A leucine on a loop of the target, a HesB-like domain-containing protein, lies within reach of all three binding loops (CDRs) of a nanobody. Nearby are a proline- and glycine-bearing loop and strands that present an arginine, a threonine and histidines.

Target sequence: MGAILQITAAAAAELGRQASVAGTPGLMHLDLQHGHCEKHVIRLQPGHLSGRPVARADGVTLHAPEPQIELLQGLTLDYRSDISGGGFLILSSDQVRCCACGSAFSRH

Starting nanobody: ELQLVESGGGLVQAGGSLTVSCAASGRTISNSAMGWSRQAPGKERELVAVILWDGYTHYADTVKGRFTISRDNAKNTLYLQMNSLKPEDTAMYYCAADNPDDYSSEYWGQGTQVTVSG

A model of the two together, with the target as the first chain:
Amino acid sequence: MGAILQITAAAAAELGRQASVAGTPGLMHLDLQHGHCEKHVIRLQPGHLSGRPVARADGVTLHAPEPQIELLQGLTLDYRSDISGGGFLILSSDQVRCCACGSAFSRH
Amino acid sequence: ELQLVESGGGLVQAGGSLTVSCAASGRTISNSAMGWSRQAPGKERELVAVILWDGYTHYADTVKGRFTISRDNAKNTLYLQMNSLKPEDTAMYYCAADNPDDYSSEYWGQGTQVTVSG
């Protein structure tokens, strides 16, 4: 899959669980918001039909708004139960600076 | 502008089958994400079936194995085949489609009533 965004097994499992609980089977939506410590904060929401598919794994399809696709390119979404009561995070890389909690990032 | 019109609803006995249809106009649906939602009186609307642009499908656990979503691109029409119907399937069924101009919203039809007795 020519995925825009990579997702870990832990993230895929949690996306699927949240999609099921929310009644939006197989669908989740990622949205970038303004952050405090870094420029962007990720927010995961129950899915809907609109937006661009950016990742698919384990029976879940993750969507994001078209204008945000470039910012997501090549990032990896992970899930850790031990951060801020459990949450999704973007993994650090040469191109990506993250805050200590991992949920906020900026691109270099 | 995309318009969606549902049809095919009606009264059916438990254990029976029914197909509802959604005719689309104003835009071809061959590359669209589309779905069926339902709302029973006093309950929140719930998504029951989705077909994505590449044909990938998702179903709610409550309908999996009983309902089948499909699309006929030549007729620009979305279908929901409902088998082994239960009284709990009684609801207004709405067709929905992605909105390429506003990725935070969706187009919706007016709905078609499905009532399962018995």

Every structure here is a computer prediction, and every outcome is calculated from the modelled interface rather than measured. Each variant mutates the nanobody and is compared with the reference, the best design so far. Numbering runs sequentially along each chain, without an antibody scheme.

What happens on changing alanine 33 to leucine in CDR1, where the alanine rests against target Leu49?

Prediction: This is expected to hurt badly. No reliable binding pose emerges, so there are no new contacts to explain why.

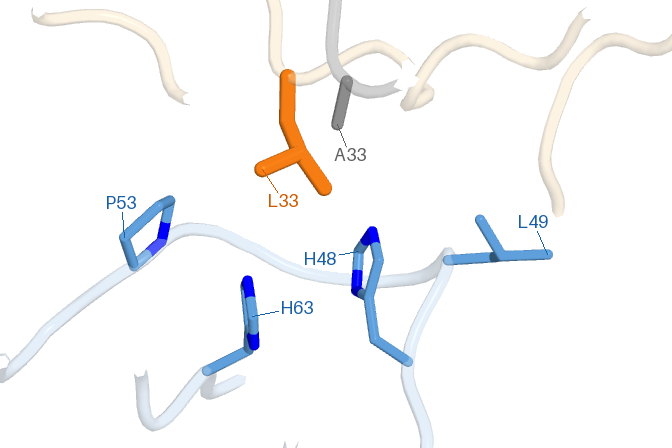
Alanine 33 to leucine, with the old side chain gray, the new one orange, and target His48, Leu49, Pro53 and His63 blue. These views use one predicted model apiece and draw its polar contacts as dashes; the text counts only contacts that most of the models share.

What about tyrosine 56 to valine with tyrosine 103 to asparagine? The first ring, in CDR2, lies against target Arg56, and the second, in CDR3, against target Ser50 and Pro65.

Prediction: The pair should hurt, and the pose is uncertain. Losing two broad rings may remove useful packing, though their effects cannot be separated.

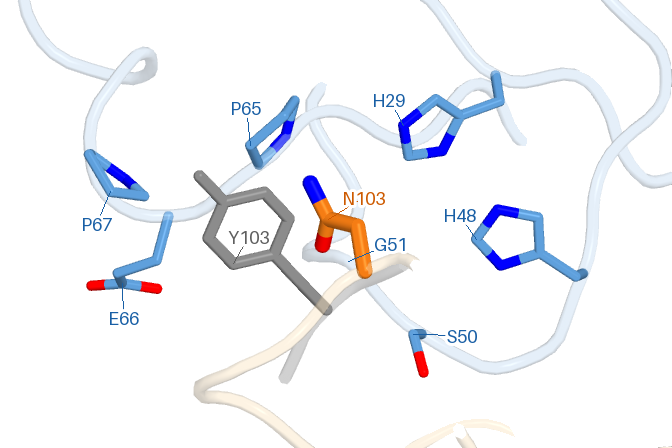
Tyrosine 103 to asparagine, near target His29, Ser50 and Pro65.

How does histidine 58 to glutamine fare? This CDR2 histidine touches target Pro25, Gly26, Gly59 and Val60, and hydrogen-bonds to both glycine backbones and to target Thr61.

Prediction: It is expected to hurt greatly, leaving no dependable pose. Glutamine can form hydrogen bonds, but its flexible chain may place them poorly.

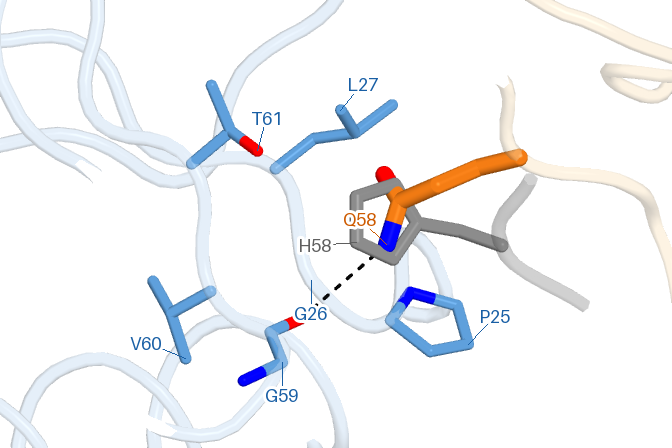
Histidine 58 to glutamine, among target Gly26, Gly59 and Thr61.

And histidine 58 to leucine, replacing the same links to the target's glycines and Thr61?

Prediction: This too should hurt severely, with no settled pose. A leucine side chain cannot hydrogen-bond, which probably matters beside exposed backbone.

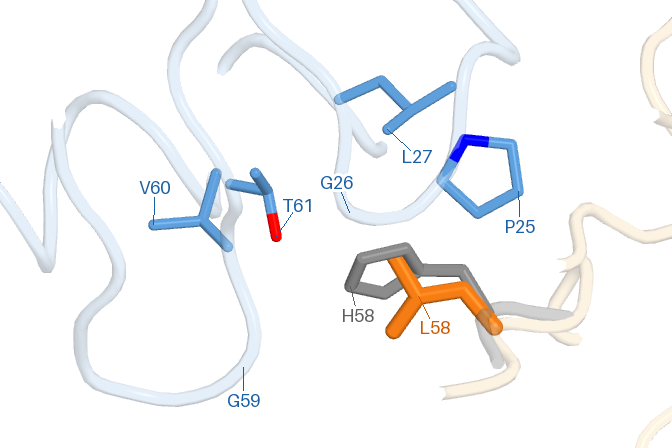
Histidine 58 to leucine, overlaid on the earlier pose beside target Gly26, Gly59 and Thr61.

What follows from leucine 52 to glutamate plus serine 104 to aspartate? Leu52 in CDR2 leans on target Thr61, while Ser104 in CDR3 only grazes target His48.

Prediction: Together they are expected to help, and both enter the reference. Glu52 keeps the Thr61 contact and adds a hydrogen bond to target His63, a plausible source of the gain since Asp104 remains peripheral, although neither is tested alone. The binder's framework Leu47 also picks up target Thr24, while its His58 loses target Pro25.

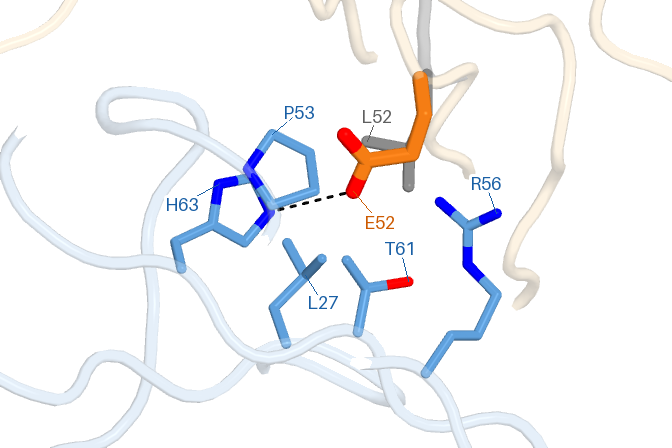
Leucine 52 to glutamate, beside target Thr61 and His63.

What if glutamate 52 to phenylalanine accompanies histidine 58 to asparagine? Glu52 meets target Thr61 and His63, and His58 hydrogen-bonds to target Gly59 and Thr61.

Prediction: The combination is expected to hurt badly, and the nanobody cannot be placed reliably. Phenylalanine cannot keep the bond to His63, which may contribute.

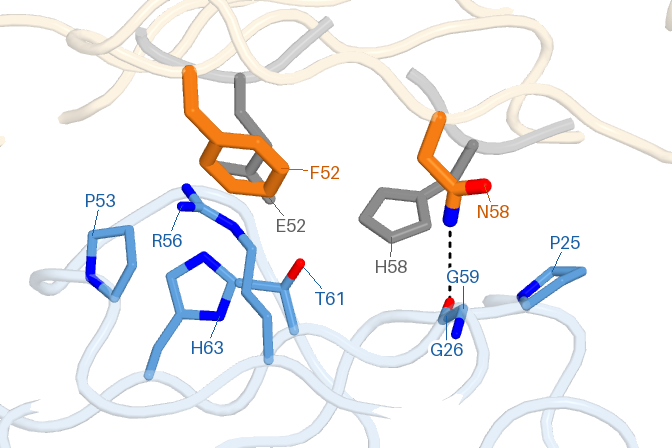
Glutamate 52 to phenylalanine and histidine 58 to asparagine, with target Gly59, Thr61 and His63.

How about aspartate 54 to serine with tyrosine 103 to tryptophan? Asp54 in CDR2 forms a salt bridge with target Arg56, and Tyr103 now nestles against target His29, Ser50, Gly51 and Pro65.

Prediction: These should hurt a great deal. With no trustworthy pose, the lost charge pair and the larger ring both remain possible causes.

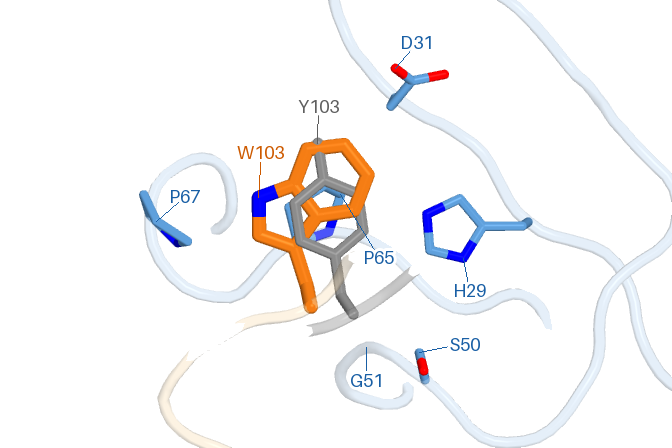
Tyrosine 103 to tryptophan, near target His29, Ser50 and Pro65.

What do valine 50 to tyrosine and asparagine 99 to leucine do? Val50 in CDR2 touches target Leu49, and the backbone of Asn99 in CDR3 hydrogen-bonds to target Ser50.

Prediction: They are expected to hurt sharply, with no clear pose. Tyrosine might crowd the space around Leu49, but the other mutation could also be responsible.

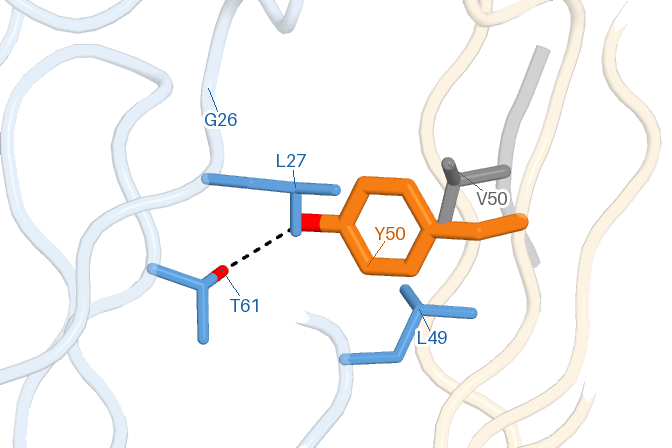
Valine 50 to tyrosine, beside target Leu27 and Leu49.

What is the effect of tyrosine 56 to leucine, at the contact with target Arg56?

Prediction: It should hurt considerably, and no convincing complex appears. Arginine's flat, charged end often stacks on aromatic rings, which a branched leucine probably cannot imitate.

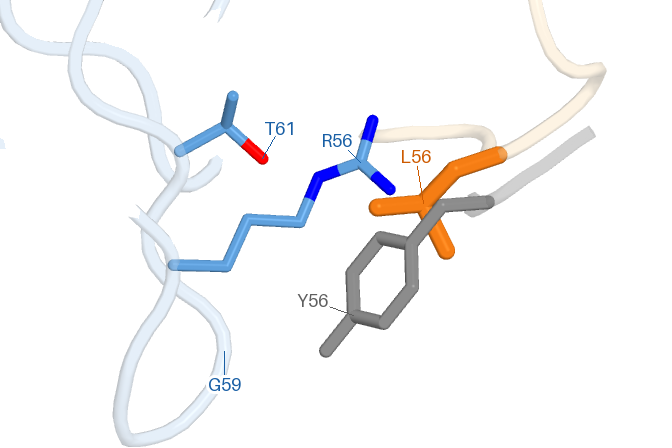
Tyrosine 56 to leucine, with target Arg56, Gly59 and Thr61.

How does glutamate 52 to glutamine combine with aspartate 102 to leucine? Glu52 bonds to target His63, whereas Asp102 in CDR3 merely brushes target Ser50.

Prediction: This variant is expected to hurt heavily, and its pose is unresolved. Two negative charges disappear together, and either loss could matter.

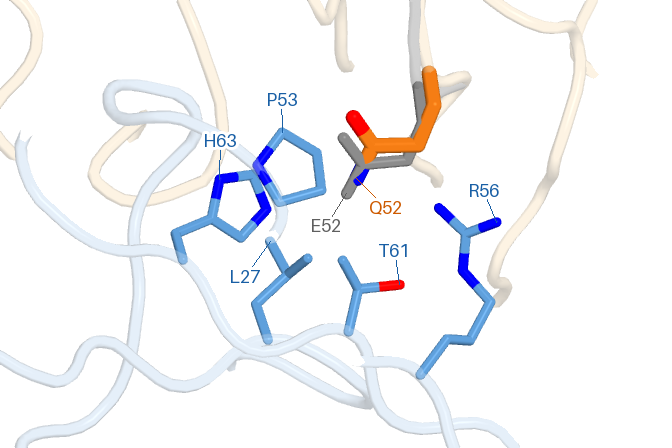
Glutamate 52 to glutamine, overlaid on the earlier pose near target Arg56, Thr61 and His63.

What about tyrosine 103 to alanine, where the ring meets target His29, Ser50, Gly51 and Pro65?

Prediction: The mutation should hurt. Ala103 makes no lasting contact, and the binder's Glu106 loses its packing against target His48. The ring seems both to supply surface and to steady CDR3.

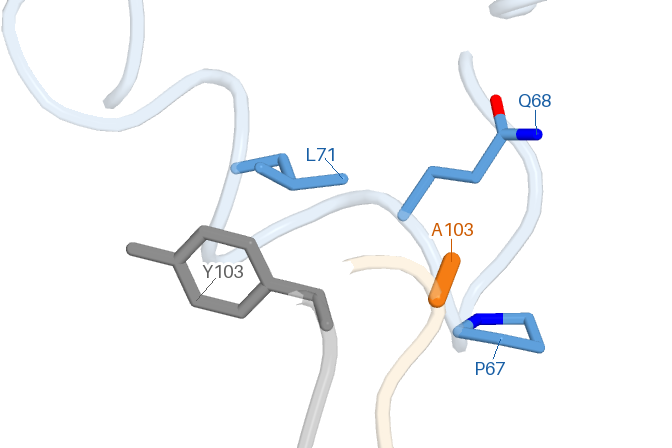
Tyrosine 103 to alanine, with the old binder overlaid on the new pose near target Pro67, Gln68 and Leu71.

What comes of aspartate 54 to glutamine with tyrosine 103 to arginine? The aspartate pairs with target Arg56, and the tyrosine covers the patch around target Pro65.

Prediction: These are expected to hurt severely, without a credible pose. Giving up both a salt bridge and aromatic packing is a likely explanation.

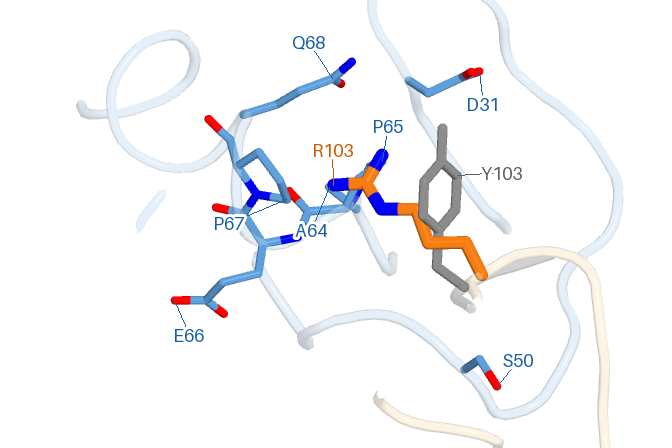
Tyrosine 103 to arginine, overlaid on the earlier pose near target Asp31, Ser50 and Pro65.

How do glycine 35 to phenylalanine and glutamate 106 to asparagine fare? Gly35 in CDR1 scarcely reaches target Leu49. Glu106 in CDR3 lies against target His48 and Leu49 and hydrogen-bonds to that leucine's backbone.

Prediction: The pair should hurt greatly, and placement is unreliable. The ring may lack room, or the shorter asparagine may miss the backbone.

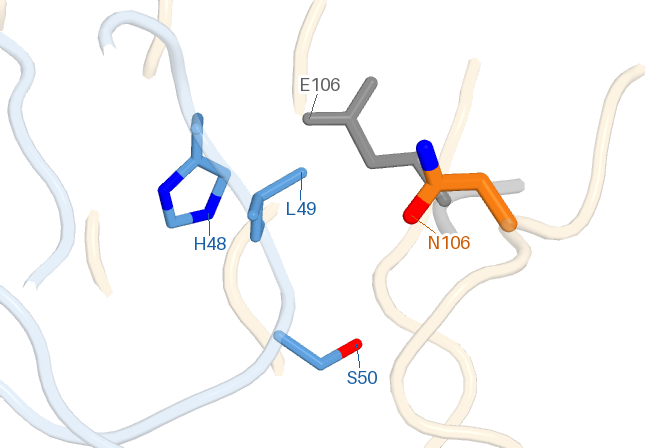
Glutamate 106 to asparagine, beside target His48, Leu49 and Ser50.

What does tyrosine 56 to histidine do, exchanging the ring that faces target Arg56?

Prediction: It is expected to hurt badly, with no firm pose. The smaller, more polar ring is probably a poorer partner for arginine.

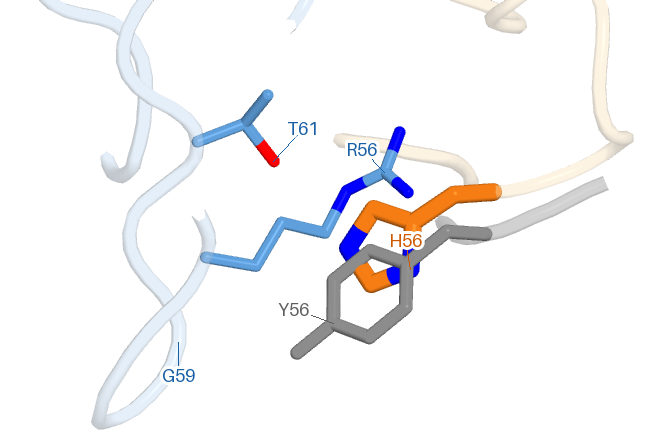
Tyrosine 56 to histidine, near target Arg56, Gly59 and Thr61.

And valine 50 to leucine with tyrosine 56 to glutamine, at the contacts with target Leu49 and Arg56 respectively?

Prediction: This should hurt. The nanobody docks differently, with Leu50 on target His34 and Gln56 hydrogen-bonded to target Arg43, suggesting that the original fit is no longer favored.

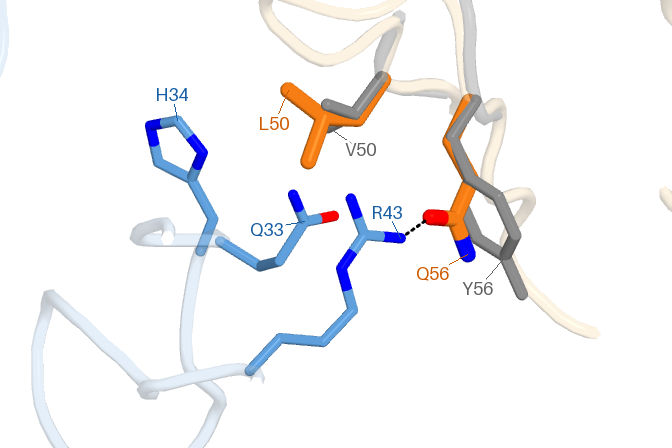
Valine 50 to leucine and tyrosine 56 to glutamine, with the old binder overlaid on the new pose by target Gln33, His34 and Arg43.

What happens with alanine 33 to leucine plus tyrosine 56 to phenylalanine? The alanine touches target Leu49, and the tyrosine target Arg56.

Prediction: The two are expected to help, and both are carried forward. Leu33 reaches target Leu49 and Ser50, Phe56 stays on Arg56, and the binder's Tyr103 gains a backbone hydrogen bond to Ser50. Binder residues Leu47, His58 and Asp98 lose packing on target Thr24, Val60 and Leu49 respectively. Leu33 alone is very unfavorable in the starting design, so its effect apparently depends on context, which now includes Glu52, Phe56 and Asp104 in the binder.

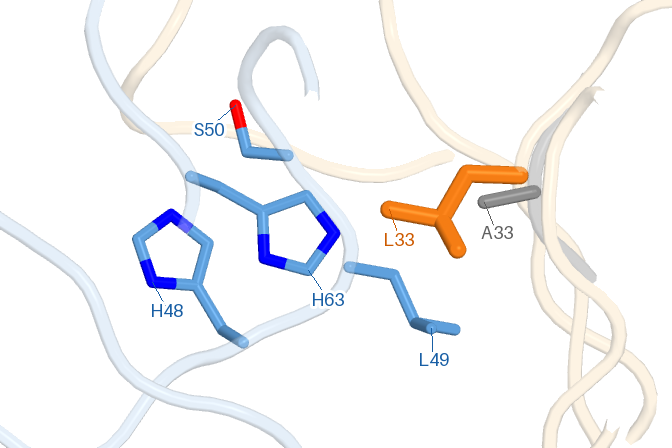
Alanine 33 to leucine, among target His48, Leu49, Ser50 and His63.

What does histidine 58 to asparagine do by itself? Here the histidine touches target Pro25 and Gly26 and hydrogen-bonds to target Gly59 and Thr61.

Prediction: It is expected to help, and joins the reference. Asn58 keeps these contacts except the Thr61 bond, while the binder's Leu33 gains target His63. A short amide may fit better than glutamine's longer one, though they are tested in different backgrounds. The earlier setback with Asn58 may reflect the accompanying Phe52 or the older reference.

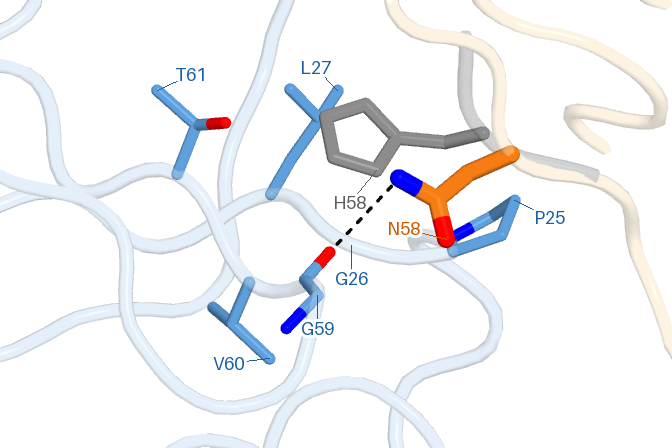
Histidine 58 to asparagine, with target Pro25, Gly26, Gly59 and Thr61.

What about glycine 35 to tryptophan with aspartate 98 to serine? Both old residues skim target Leu49, and Asp98 in CDR3 also skims target Ser50.

Prediction: They should hurt a great deal. Trp35 presses on Leu49, but the pose shifts, and binder Leu33, Leu47 and Val50 lose target Ser50, Pro25 and Leu49 respectively. The bulky ring may be wedging the surfaces apart.

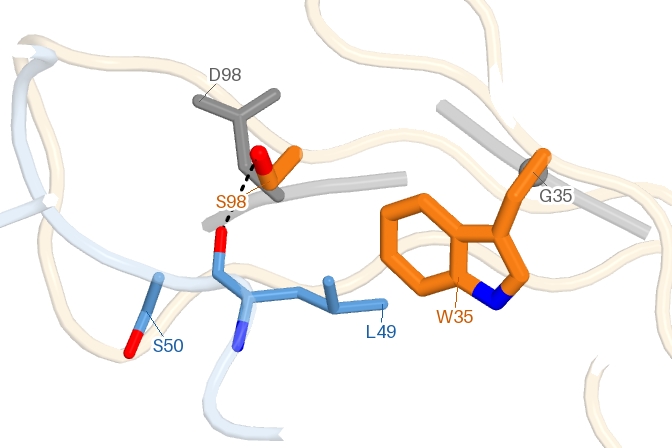
Glycine 35 to tryptophan and aspartate 98 to serine, beside target Leu49 and Ser50.

How do tryptophan 53 to aspartate and phenylalanine 56 to tyrosine fare? Trp53 in CDR2 covers target Pro53 and Arg56, and Phe56 meets target Arg56 and Gly59.

Prediction: The pair is expected to hurt. Tyr56 keeps both contacts while Asp53 hardly reaches the proline, so lost tryptophan packing is the likelier cause.

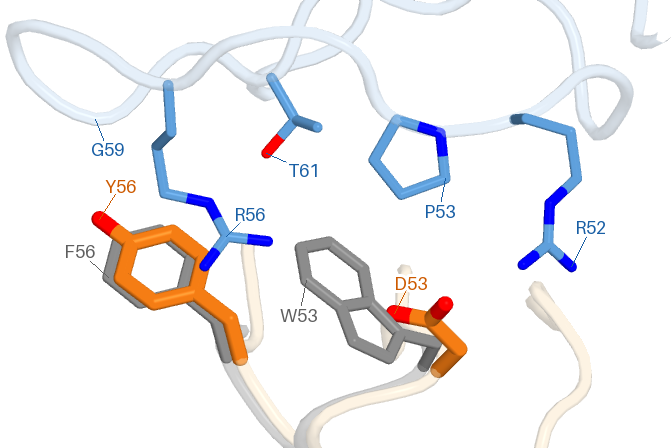
Tryptophan 53 to aspartate and phenylalanine 56 to tyrosine, near target Pro53, Arg56 and Gly59.

The best design overall is: ELQLVESGGGLVQAGGSLTVSCAASGRTISNSLMGWSRQAPGKERELVAVIEWDGFTNYADTVKGRFTISRDNAKNTLYLQMNSLKPEDTAMYYCAADNPDDYDSEYWGQGTQVTVSG

It carries alanine 33 to leucine, leucine 52 to glutamate, tyrosine 56 to phenylalanine, histidine 58 to asparagine and serine 104 to aspartate. It is predicted to be far better than the start, with a confidently modelled interface.

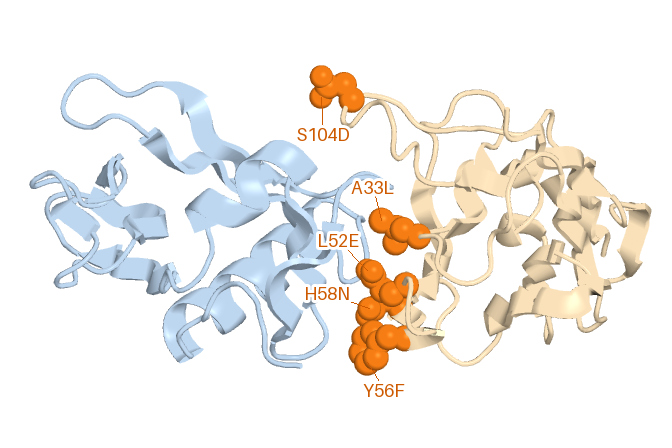
The final complex, with the target pale blue, the binder pale orange and the side chains that differ from the start as orange spheres.

The predictions favor a binder that surrounds target Leu49 with aliphatic side chains, here Leu33 and Val50, while Glu106 hydrogen-bonds to its backbone. They also favor tyrosine at binder position 103, spanning target His29, Ser50 and Pro65. Around target Arg56, the preferred CDR2 offers Trp53, an acidic Asp54 and a six-membered aromatic ring at 56. Polar partners complete the fit, with Glu52 for target His63 and a compact Asn58 for the backbone of target Gly59.

On the binder, they argue against leucine or histidine at 56, glutamine or leucine at 58, and alanine at 103. Bulky rings at 35 or 50, removal of the tryptophan at 53 and loss of the acids at 52 or 54 also look unfavorable, although that evidence comes only from paired mutations.